Mutations in a nanobody designed against a Bacillaceae thermonuclease family protein

Target, a thermonuclease family protein or one domain of it: MIRDNNVRSVFVTRVIDGDTFAGNLYLLSNEIQFHDQRFRLYGVDTPEHGEAGYNEATEFLRKVIEEKVVFAHIAGKDSFGRWLVHVHTEHSERSINDNLLLRGLAVPYEG

Starting nanobody (VHH): QVQLQESGGGLVQAGGSLRLSCAASGNFNPSDPMGWYRQAPGKEREFVAAISVRGLTDYADSVKGRFTISRDNAKNTVYLQMNSLKPEDTAVYYCASGYNKYWGQGTQVTVSS

Structure prediction before any mutation:
């Protein structure tokens, strides 16, 4: 049994690029909702718009999480107000962060 | 520079099997994941399978249960065992490493019905 502190449900409203998305954050057993929040996948760096691999990373993330509920472990918040997260879907123990690295769609990043 | 050399492609009947190999050489990081992509004529390149140095794997849904990726870390070589092949598996198969910075030239797989 995995004990998972600071895990929150997020409804993903829009994928912005391969490591960034917008969504609604639910707290306190969904009693509190923060709408229109920004999230960045912790520990990975995907290509920027116009760089090779941008479309592939963005489409992978969109296919897996857009307009779905995901589970985010909050690692912090950056200076731009984005939640830094490790993201899992209902069906996988491996984070989307790790899957991006495994598929070569992102490089490791400290942040 | 990193060089990736694929081999093992060919013509096979539906239901058959092929084994692809990809050997990495040059100045690559041997701890990086390696993987396979494929591209059919007129279609975008799509992910097939990837494997980490520790043996963690991921597969496209279309190949799960039929394809197996494996890795020989001592030889810096990745393999793709393709079983129960279907005509829709026909494509050029590309090996990738370096978080998709490095690509092989591809090997043709043709599955006849």
């Amino acid at each position: 049994m995995i004990r998972d502190n600071n895990v929150r449900s997020v409804f993903v409203t829009r994928v912005i690029d391969g490591d960034t998305f917008a969504g609604n954050l639910y707290l306190l057993s969904n009693e509190i909702q923060f709408h229109d929040q920004r999230f960045r996948l912790y520990g990975v760096d995907t290509p920027e718009h116009g760089e090779a691999g941008y479309n592939e990373a963005t489409e992978f993330l969109r296919k897996v999480i857009e307009e779905k509920v995901v589970f985010a472990h909050i690692a912090g918040k950056d200076s731009f107000g984005r939640w830094l997260v490790h993201v899992h879907t209902e069906h996988s123990e491996r984070s989307i962060n790790d899957n991006l690295l495994l598929r070569g769609l992102a490089v490791p990043y400290e942040g | 520079q990193v060089q990736l050399q694929e081999s093992g492609g060919g013509l096979v009947q539906a239901g058959g099997s092929l084994r692809l190999s990809c050997a990495a050489s040059g100045n690559f990081n041997p701890s990086d994941p390696m993987g396979w992509y494929r591209q059919a004529p007129g279609k975008e390149r799509e992910f097939v399978a990837a494997i980490s140095v520790r043996g963690l794997t991921d597969y496209a849904d279309s190949v799960k249960g039929r394809f197996t990726i494996s890795r020989d870390n001592a030889k810096n070589t990745v393999y793709l065992q393709m079983n129960s092949l279907k005509p829709e598996d026909t494509a050029v198969y590309y090996c990738a490493s370096g978080y998709n910075k490095y690509w092989g030239q591809g090997t043709q797989v043709t599955v006849s019905s």

Residues are numbered sequentially along each chain, not by an antibody scheme. Every structure and every statement about binding here comes from computational prediction, not measurement.

The site centred on a helical stretch of the target bearing Leu101, Leu102 and Arg103, and the loop from Gly104 to Pro108. The nanobody's Pro33 (CDR1), Ala50 and Asp58 (both CDR2) lay against target Leu102. Target Arg103 formed a salt bridge with Asp58, rested against framework Phe47, and accepted a backbone hydrogen bond from framework Tyr37. The backbone of Thr57 (CDR2) hydrogen-bonded to target Arg94. In CDR3, Tyr99 covered target Leu101, Gly104, Val107 and Pro108, while Asn100 hydrogen-bonded to the backbone of target Arg103 and Gly104.

All mutations were in the nanobody. Each mutant was built on and compared with the incumbent, the best design up to that point.

The first mutant changed Asn100 to Phe, and predicted affinity was far lower. No reliable bound arrangement emerged. A phenyl ring cannot replace the amide's hydrogen bonds to the target backbone at Arg103 and Gly104, and its bulk may also have been hard to accommodate.

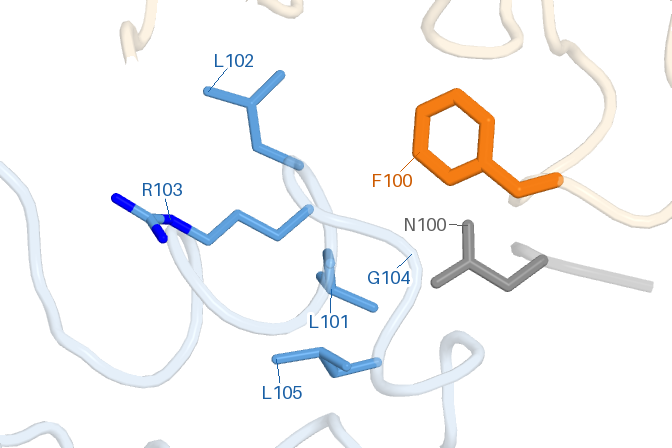
Asn100 to Phe near target Leu101 to Leu105, with the old side chain in gray, the new one in orange and target residues in blue. In every panel, a dashed line is a polar contact in that particular model; the description keeps to bonds found in a majority of the models.

Asp58 to Glu together with Tyr99 to Pro was predicted to impair binding severely, leaving the docking uncertain. Glu kept the charge that paired with target Arg103 but placed it further out. Pro removed the ring covering target Leu101, Val107 and Pro108 and constrained the CDR3 backbone. Either could have been responsible.

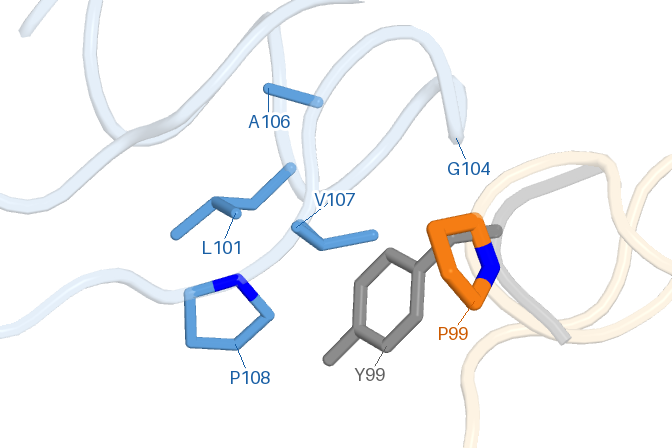
Tyr99 to Pro, laid onto the earlier design's pose, with target Leu101, Gly104 and Ala106 to Pro108.

Leu56 to Trp, in CDR2, left predicted affinity about the same. Leu had only grazed target Arg94 and Leu102, whereas the larger indole settled against Arg94 and Asp98. The added contact brought no clear advantage, and the starting design remained the incumbent.

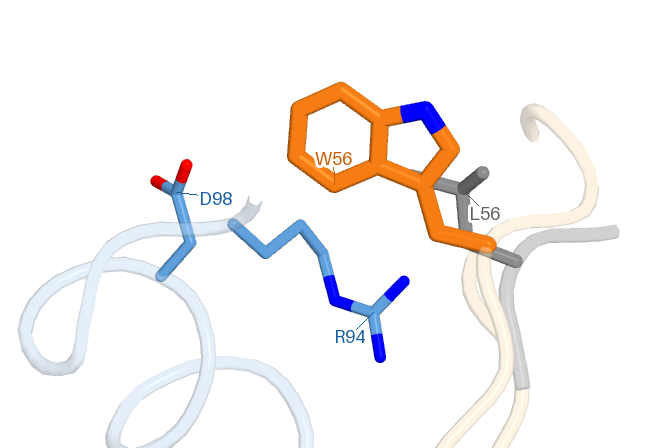
Leu56 to Trp beside target Arg94 and Asp98.

For Ser52 to Thr combined with Tyr59 to Arg, the predicted effect was strongly negative, and the complex could not be placed with confidence. These CDR2 residues had made only marginal contact, Ser52 with target Leu102 and Tyr59 with target Arg103. A branched side chain may have crowded the former, or a positive charge repelled the latter, but the two were not separated.

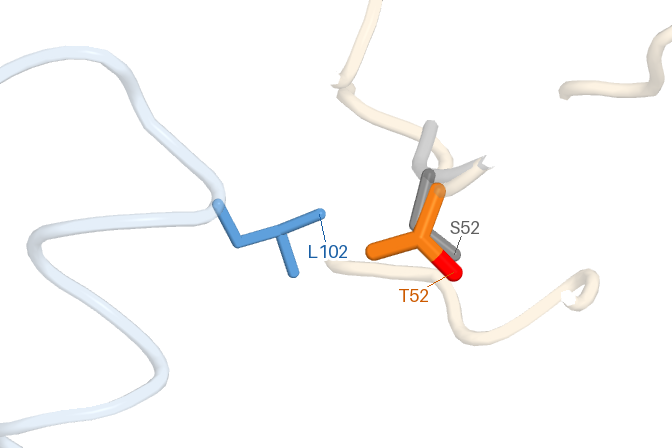
Ser52 to Thr beside target Leu102.

With Asn100 to Leu, predicted affinity decreased. Leu found contacts with target Gly53, Glu56 and Leu105 but gave up the backbone hydrogen bonds. Elsewhere, nanobody Pro33 and Ala50 came off target Leu102, and Tyr99 off target Leu101. Since Leu is close to Asn in size, this suggested that polar bonding at position 100 helped seat the wider interface.

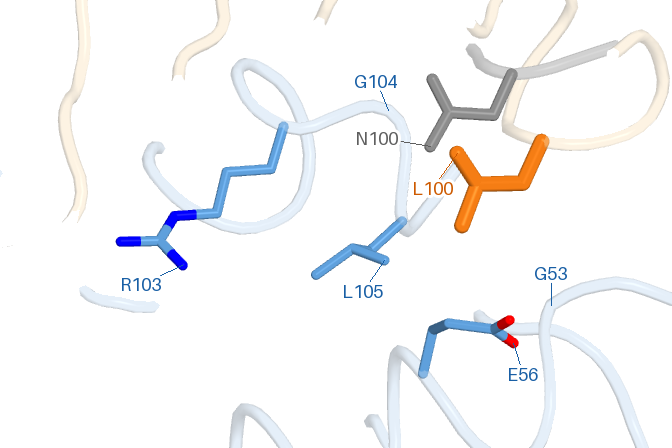
Asn100 to Leu among target Gly53, Glu56 and Arg103 to Leu105.

Asn100 to Arg was predicted to improve binding. Arg preserved the hydrogen bonds to the backbone of target Arg103 and Gly104 and added a salt bridge with target Glu56. Its long side chain ends in a charged group rich in hydrogen-bond donors, which apparently let it serve both the backbone and the acid. This mutant became the incumbent.

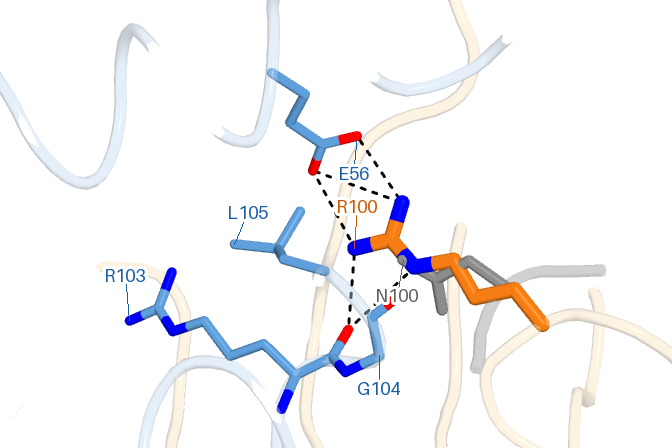
Asn100 to Arg with target Glu56 and Arg103 to Leu105.

The next mutant paired Ile51 to Leu with Arg100 to Lys, and predicted affinity was lower. Position 51 stayed at the fringe of target Leu102. Lys kept the salt bridge with target Glu56 but lost the backbone hydrogen bonds, although nanobody Asp58 gained a salt bridge with target Arg94. Charge alone seemed insufficient at position 100, though the mutation at 51 may have contributed.

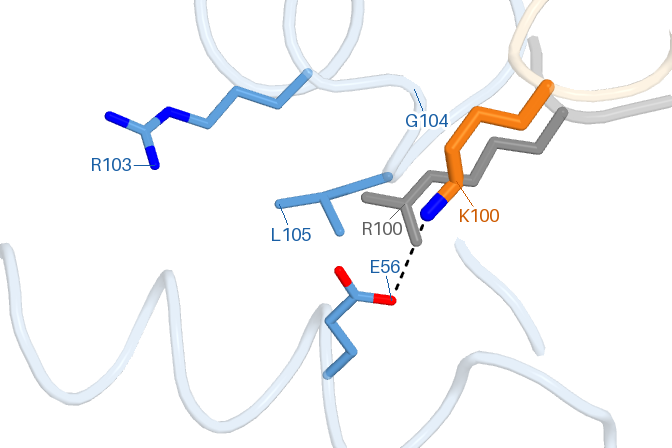
Arg100 to Lys with target Glu56 and Arg103 to Leu105.

Leu56 to Arg had a negative predicted effect. Where Leu had made light, neutral contact, Arg brought a positive charge close to target Arg94. Nanobody Arg100 also lost its hydrogen bond to the backbone of target Arg103, so repulsion may have shifted the nanobody as a whole.

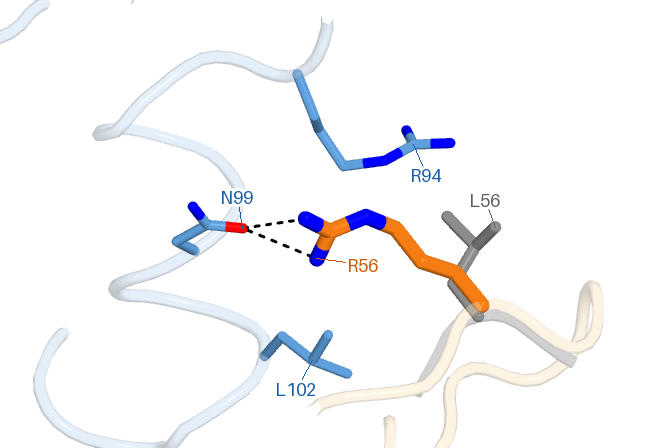
Leu56 to Arg near target Arg94, Asn99 and Leu102.

Predicted affinity fell sharply when Pro33 was changed to Leu, and no dependable binding mode was found. The compact Pro ring had fitted against target Leu102. Leu is also hydrophobic, but its bulkier, branched end probably did not suit the available space.

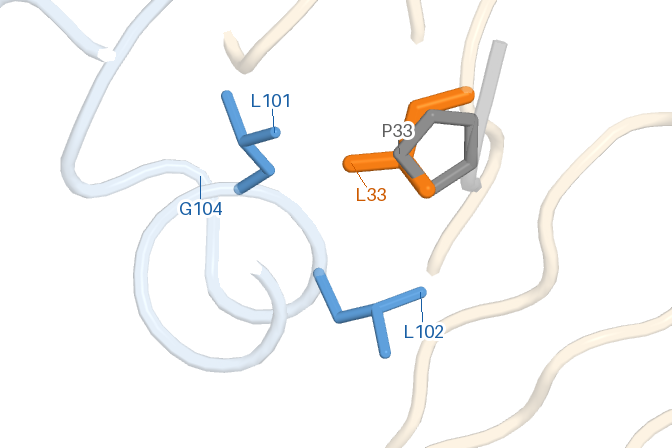
Pro33 to Leu near target Leu101, Leu102 and Gly104.

Asp58 to Val was predicted to impair binding greatly, with no well-defined complex. Asp had both touched target Leu102 and paired with target Arg103. Val could offer nonpolar contact but no negative charge, making the missing salt bridge a likely cause.

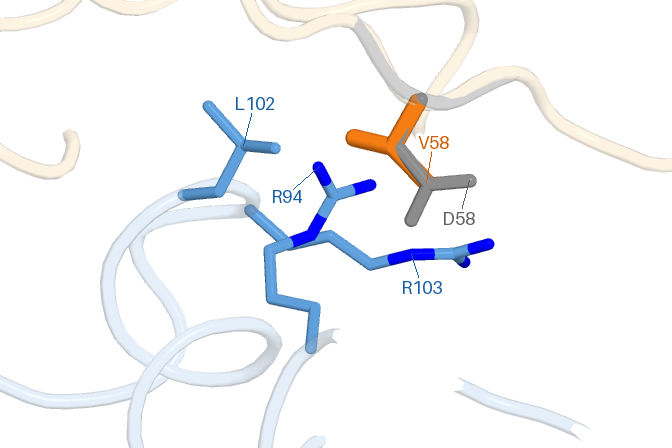
Asp58 to Val, laid onto the earlier design's pose, with target Arg94, Leu102 and Arg103.

Leu56 to Trp was tried again, now alongside Arg100, and predicted affinity increased. The indole again replaced a glancing contact by lying against target Arg94 and Asp98, while nanobody Tyr99 lost contact with target Val107. A broad aromatic face is a good partner for an arginine, but the contacts did not explain why it helped only in this background. The incumbent now carried Trp56 and Arg100.

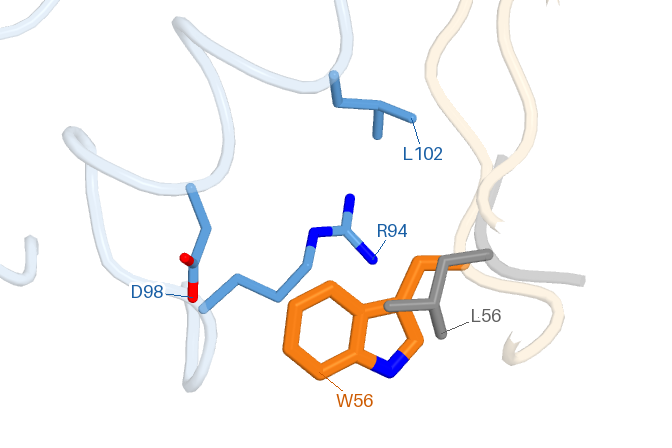
Leu56 to Trp with target Arg94, Asp98 and Leu102.

Asp32 to Lys together with Tyr59 to Asn gave lower predicted affinity. Position 32, in CDR1, had no persistent target contact with either charge. Tyr59 had formed a backbone hydrogen bond to target Arg103 in the incumbent, and Asn only brushed that residue. The lost bond or the charge reversal could have mattered.

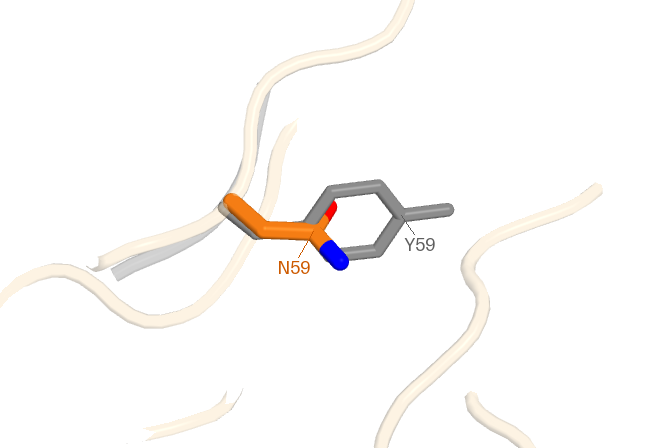
Tyr59 to Asn, with no target residue close enough to be drawn.

Val53 to Glu made essentially no difference to predicted affinity. Neither side chain at this CDR2 position engaged the target steadily, so the new acid had no evident partner. Nanobody Tyr99 regained its contact with target Val107, but the mutation was not carried forward.

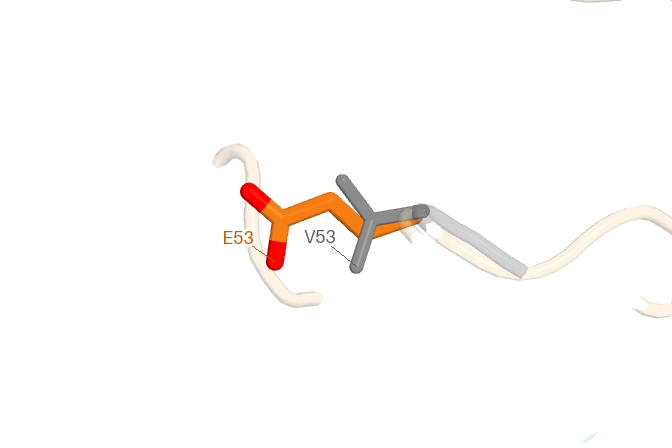
Val53 to Glu, with no target residue close enough to be drawn.

When Ser52 to Thr was combined with Arg100 to Asn, predicted affinity was much lower. The nanobody no longer had a convincing placement. Reverting to Asn removed the charge that paired with target Glu56, yet Asn had supported a complex in the starting design. Suspicion therefore also fell on Thr52, next to target Leu102, which had appeared in another heavily impaired mutant but was never tested alone.

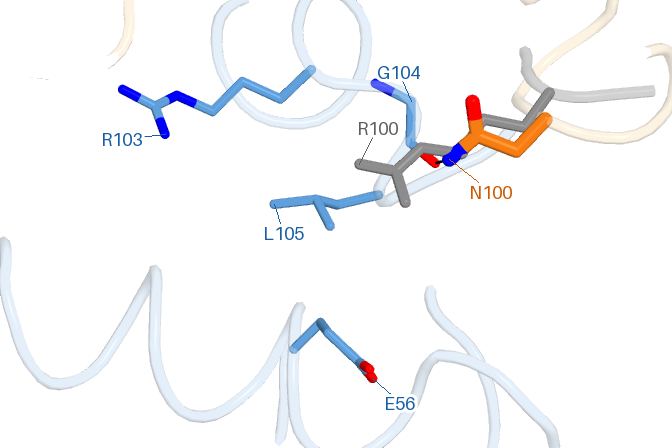
Arg100 to Asn with target Glu56 and Arg103 to Leu105.

Ala50 to Phe had a large negative predicted effect and yielded no trustworthy complex. The Ala methyl group had sat directly against target Leu102. A ring in its place probably took up the room that the target's leucine needed.

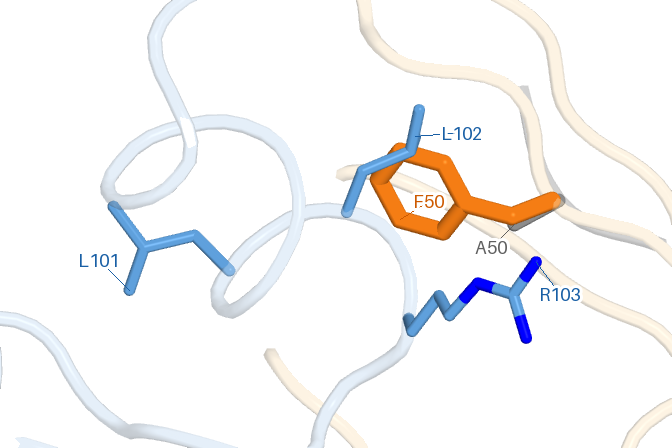
Ala50 to Phe, laid onto the earlier design's pose, with target Leu101, Leu102 and Arg103.

After Pro33 to Asn, predicted affinity was roughly unchanged. Asn kept the contact with target Leu102 and added a hydrogen bond to the backbone of target Leu101. Set beside the Leu result, this suggested that a compact fit mattered more than hydrophobicity here. The incumbent retained Pro33.

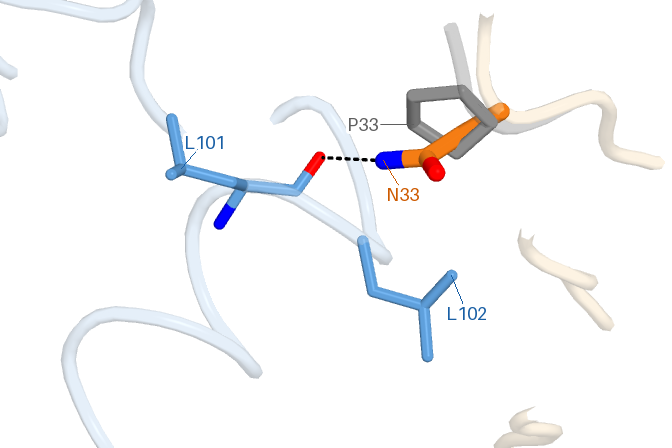
Pro33 to Asn beside target Leu101 and Leu102.

Arg54 to Asp together with Tyr59 to Asn was predicted to improve binding. Arg54, in CDR2, had lacked a steady contact, whereas Asp formed a salt bridge with target Arg94. Asn59 again gave up the backbone hydrogen bond to target Arg103. Nanobody Trp56 extended onto target Asn99 and Leu102, and Tyr99 recovered target Val107. Meanwhile, nanobody Thr57 lost its bond to target Arg94, and Asp58 its contact with target Leu102. The new charge pair was a plausible source of the gain, but neither mutation was isolated. Both passed into the new incumbent.

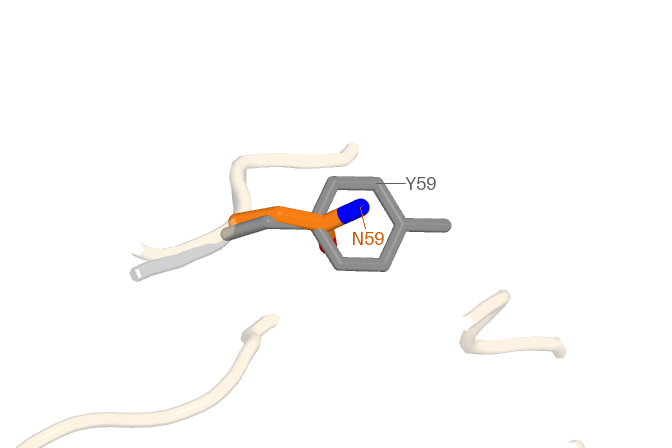
Tyr59 to Asn, with no target residue near enough to appear.

The predicted effect of Tyr99 to Phe was about neutral. Phe still lay against target Leu101 and Pro108, though no longer Val107. The ring seemed to do most of the work, with the hydroxyl dispensable. Tyr99 was kept.

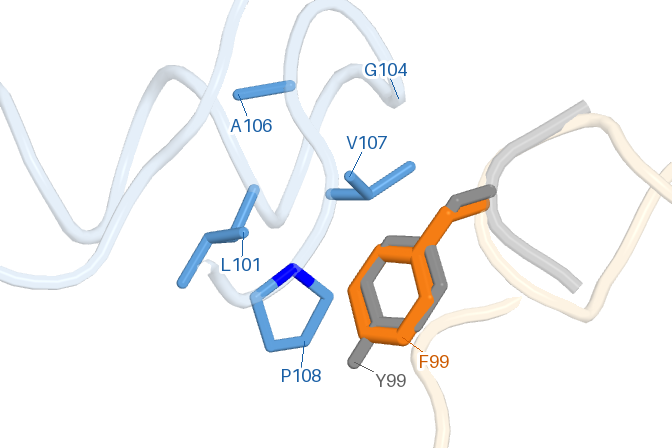
Tyr99 to Phe with target Leu101, Gly104 and Ala106 to Pro108.

With Asp58 to Leu, predicted affinity decreased steeply and the bound position became uncertain. In this incumbent, Asp58 hydrogen-bonded to target Asn99 as well as pairing with target Arg103. Leu could do neither, reinforcing the inference from Val that this position needed its carboxylate.

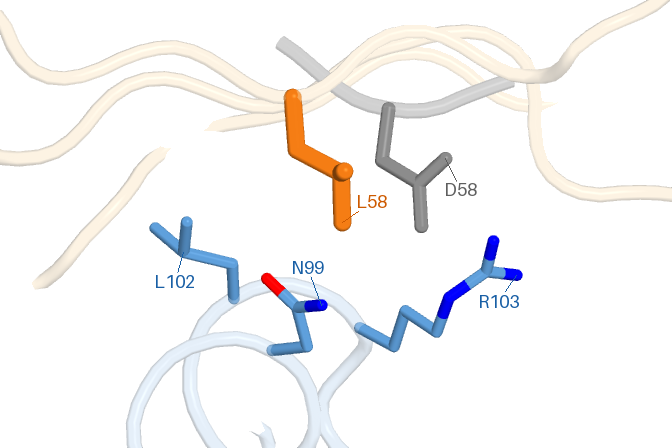
Asp58 to Leu near target Asn99, Leu102 and Arg103.

The best design overall carried Arg54 to Asp, Leu56 to Trp, Tyr59 to Asn and Asn100 to Arg. Its predicted affinity was far higher than that of the start. Its interface was modelled with confidence and also included a salt bridge between framework Asp61 and target Lys63.

Final nanobody: QVQLQESGGGLVQAGGSLRLSCAASGNFNPSDPMGWYRQAPGKEREFVAAISVDGWTDNADSVKGRFTISRDNAKNTVYLQMNSLKPEDTAVYYCASGYRKYWGQGTQVTVSS

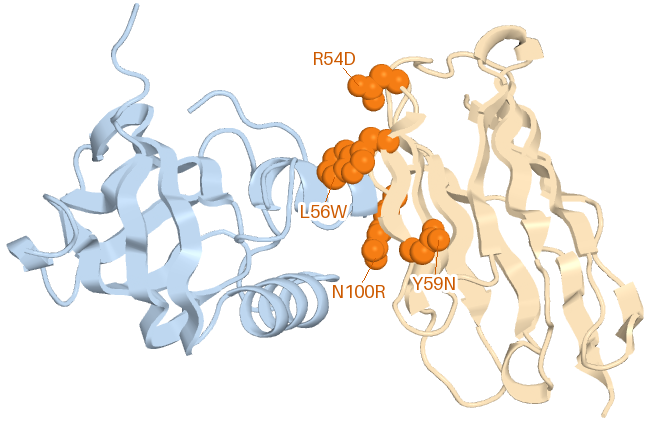
The whole final complex, with the target in pale blue, the nanobody in pale orange and side chains that differ from the start as orange spheres.

The predictions favored a binder that surrounds target Leu102 with compact side chains and meets the nearby charges with their opposites. On the nanobody, that meant Ala at 50, Pro or Asn at 33, and Asp at 58 to pair with target Arg103, which the unmutated framework residues Tyr37 and Phe47 also engaged. At 100 they favored Arg, which reached target Glu56 while hydrogen-bonding to the backbone of target Arg103 and Gly104. Position 99 suited an aromatic ring, Tyr or Phe, over target Leu101 and Pro108. Near target Arg94 they favored Trp at 56, once Arg100 was present, and Asp at 54, although its gain was seen only together with Asn59.

The predictions argued against hydrophobic replacements at 58 and 100, bulky side chains at 33 and 50, and a positive charge at 56. Thr52, Pro99, Glu58, Arg59, Lys32, Leu51 and Lys100 appeared only in double mutants with lower predicted affinity, so each calls for caution without being individually ruled out.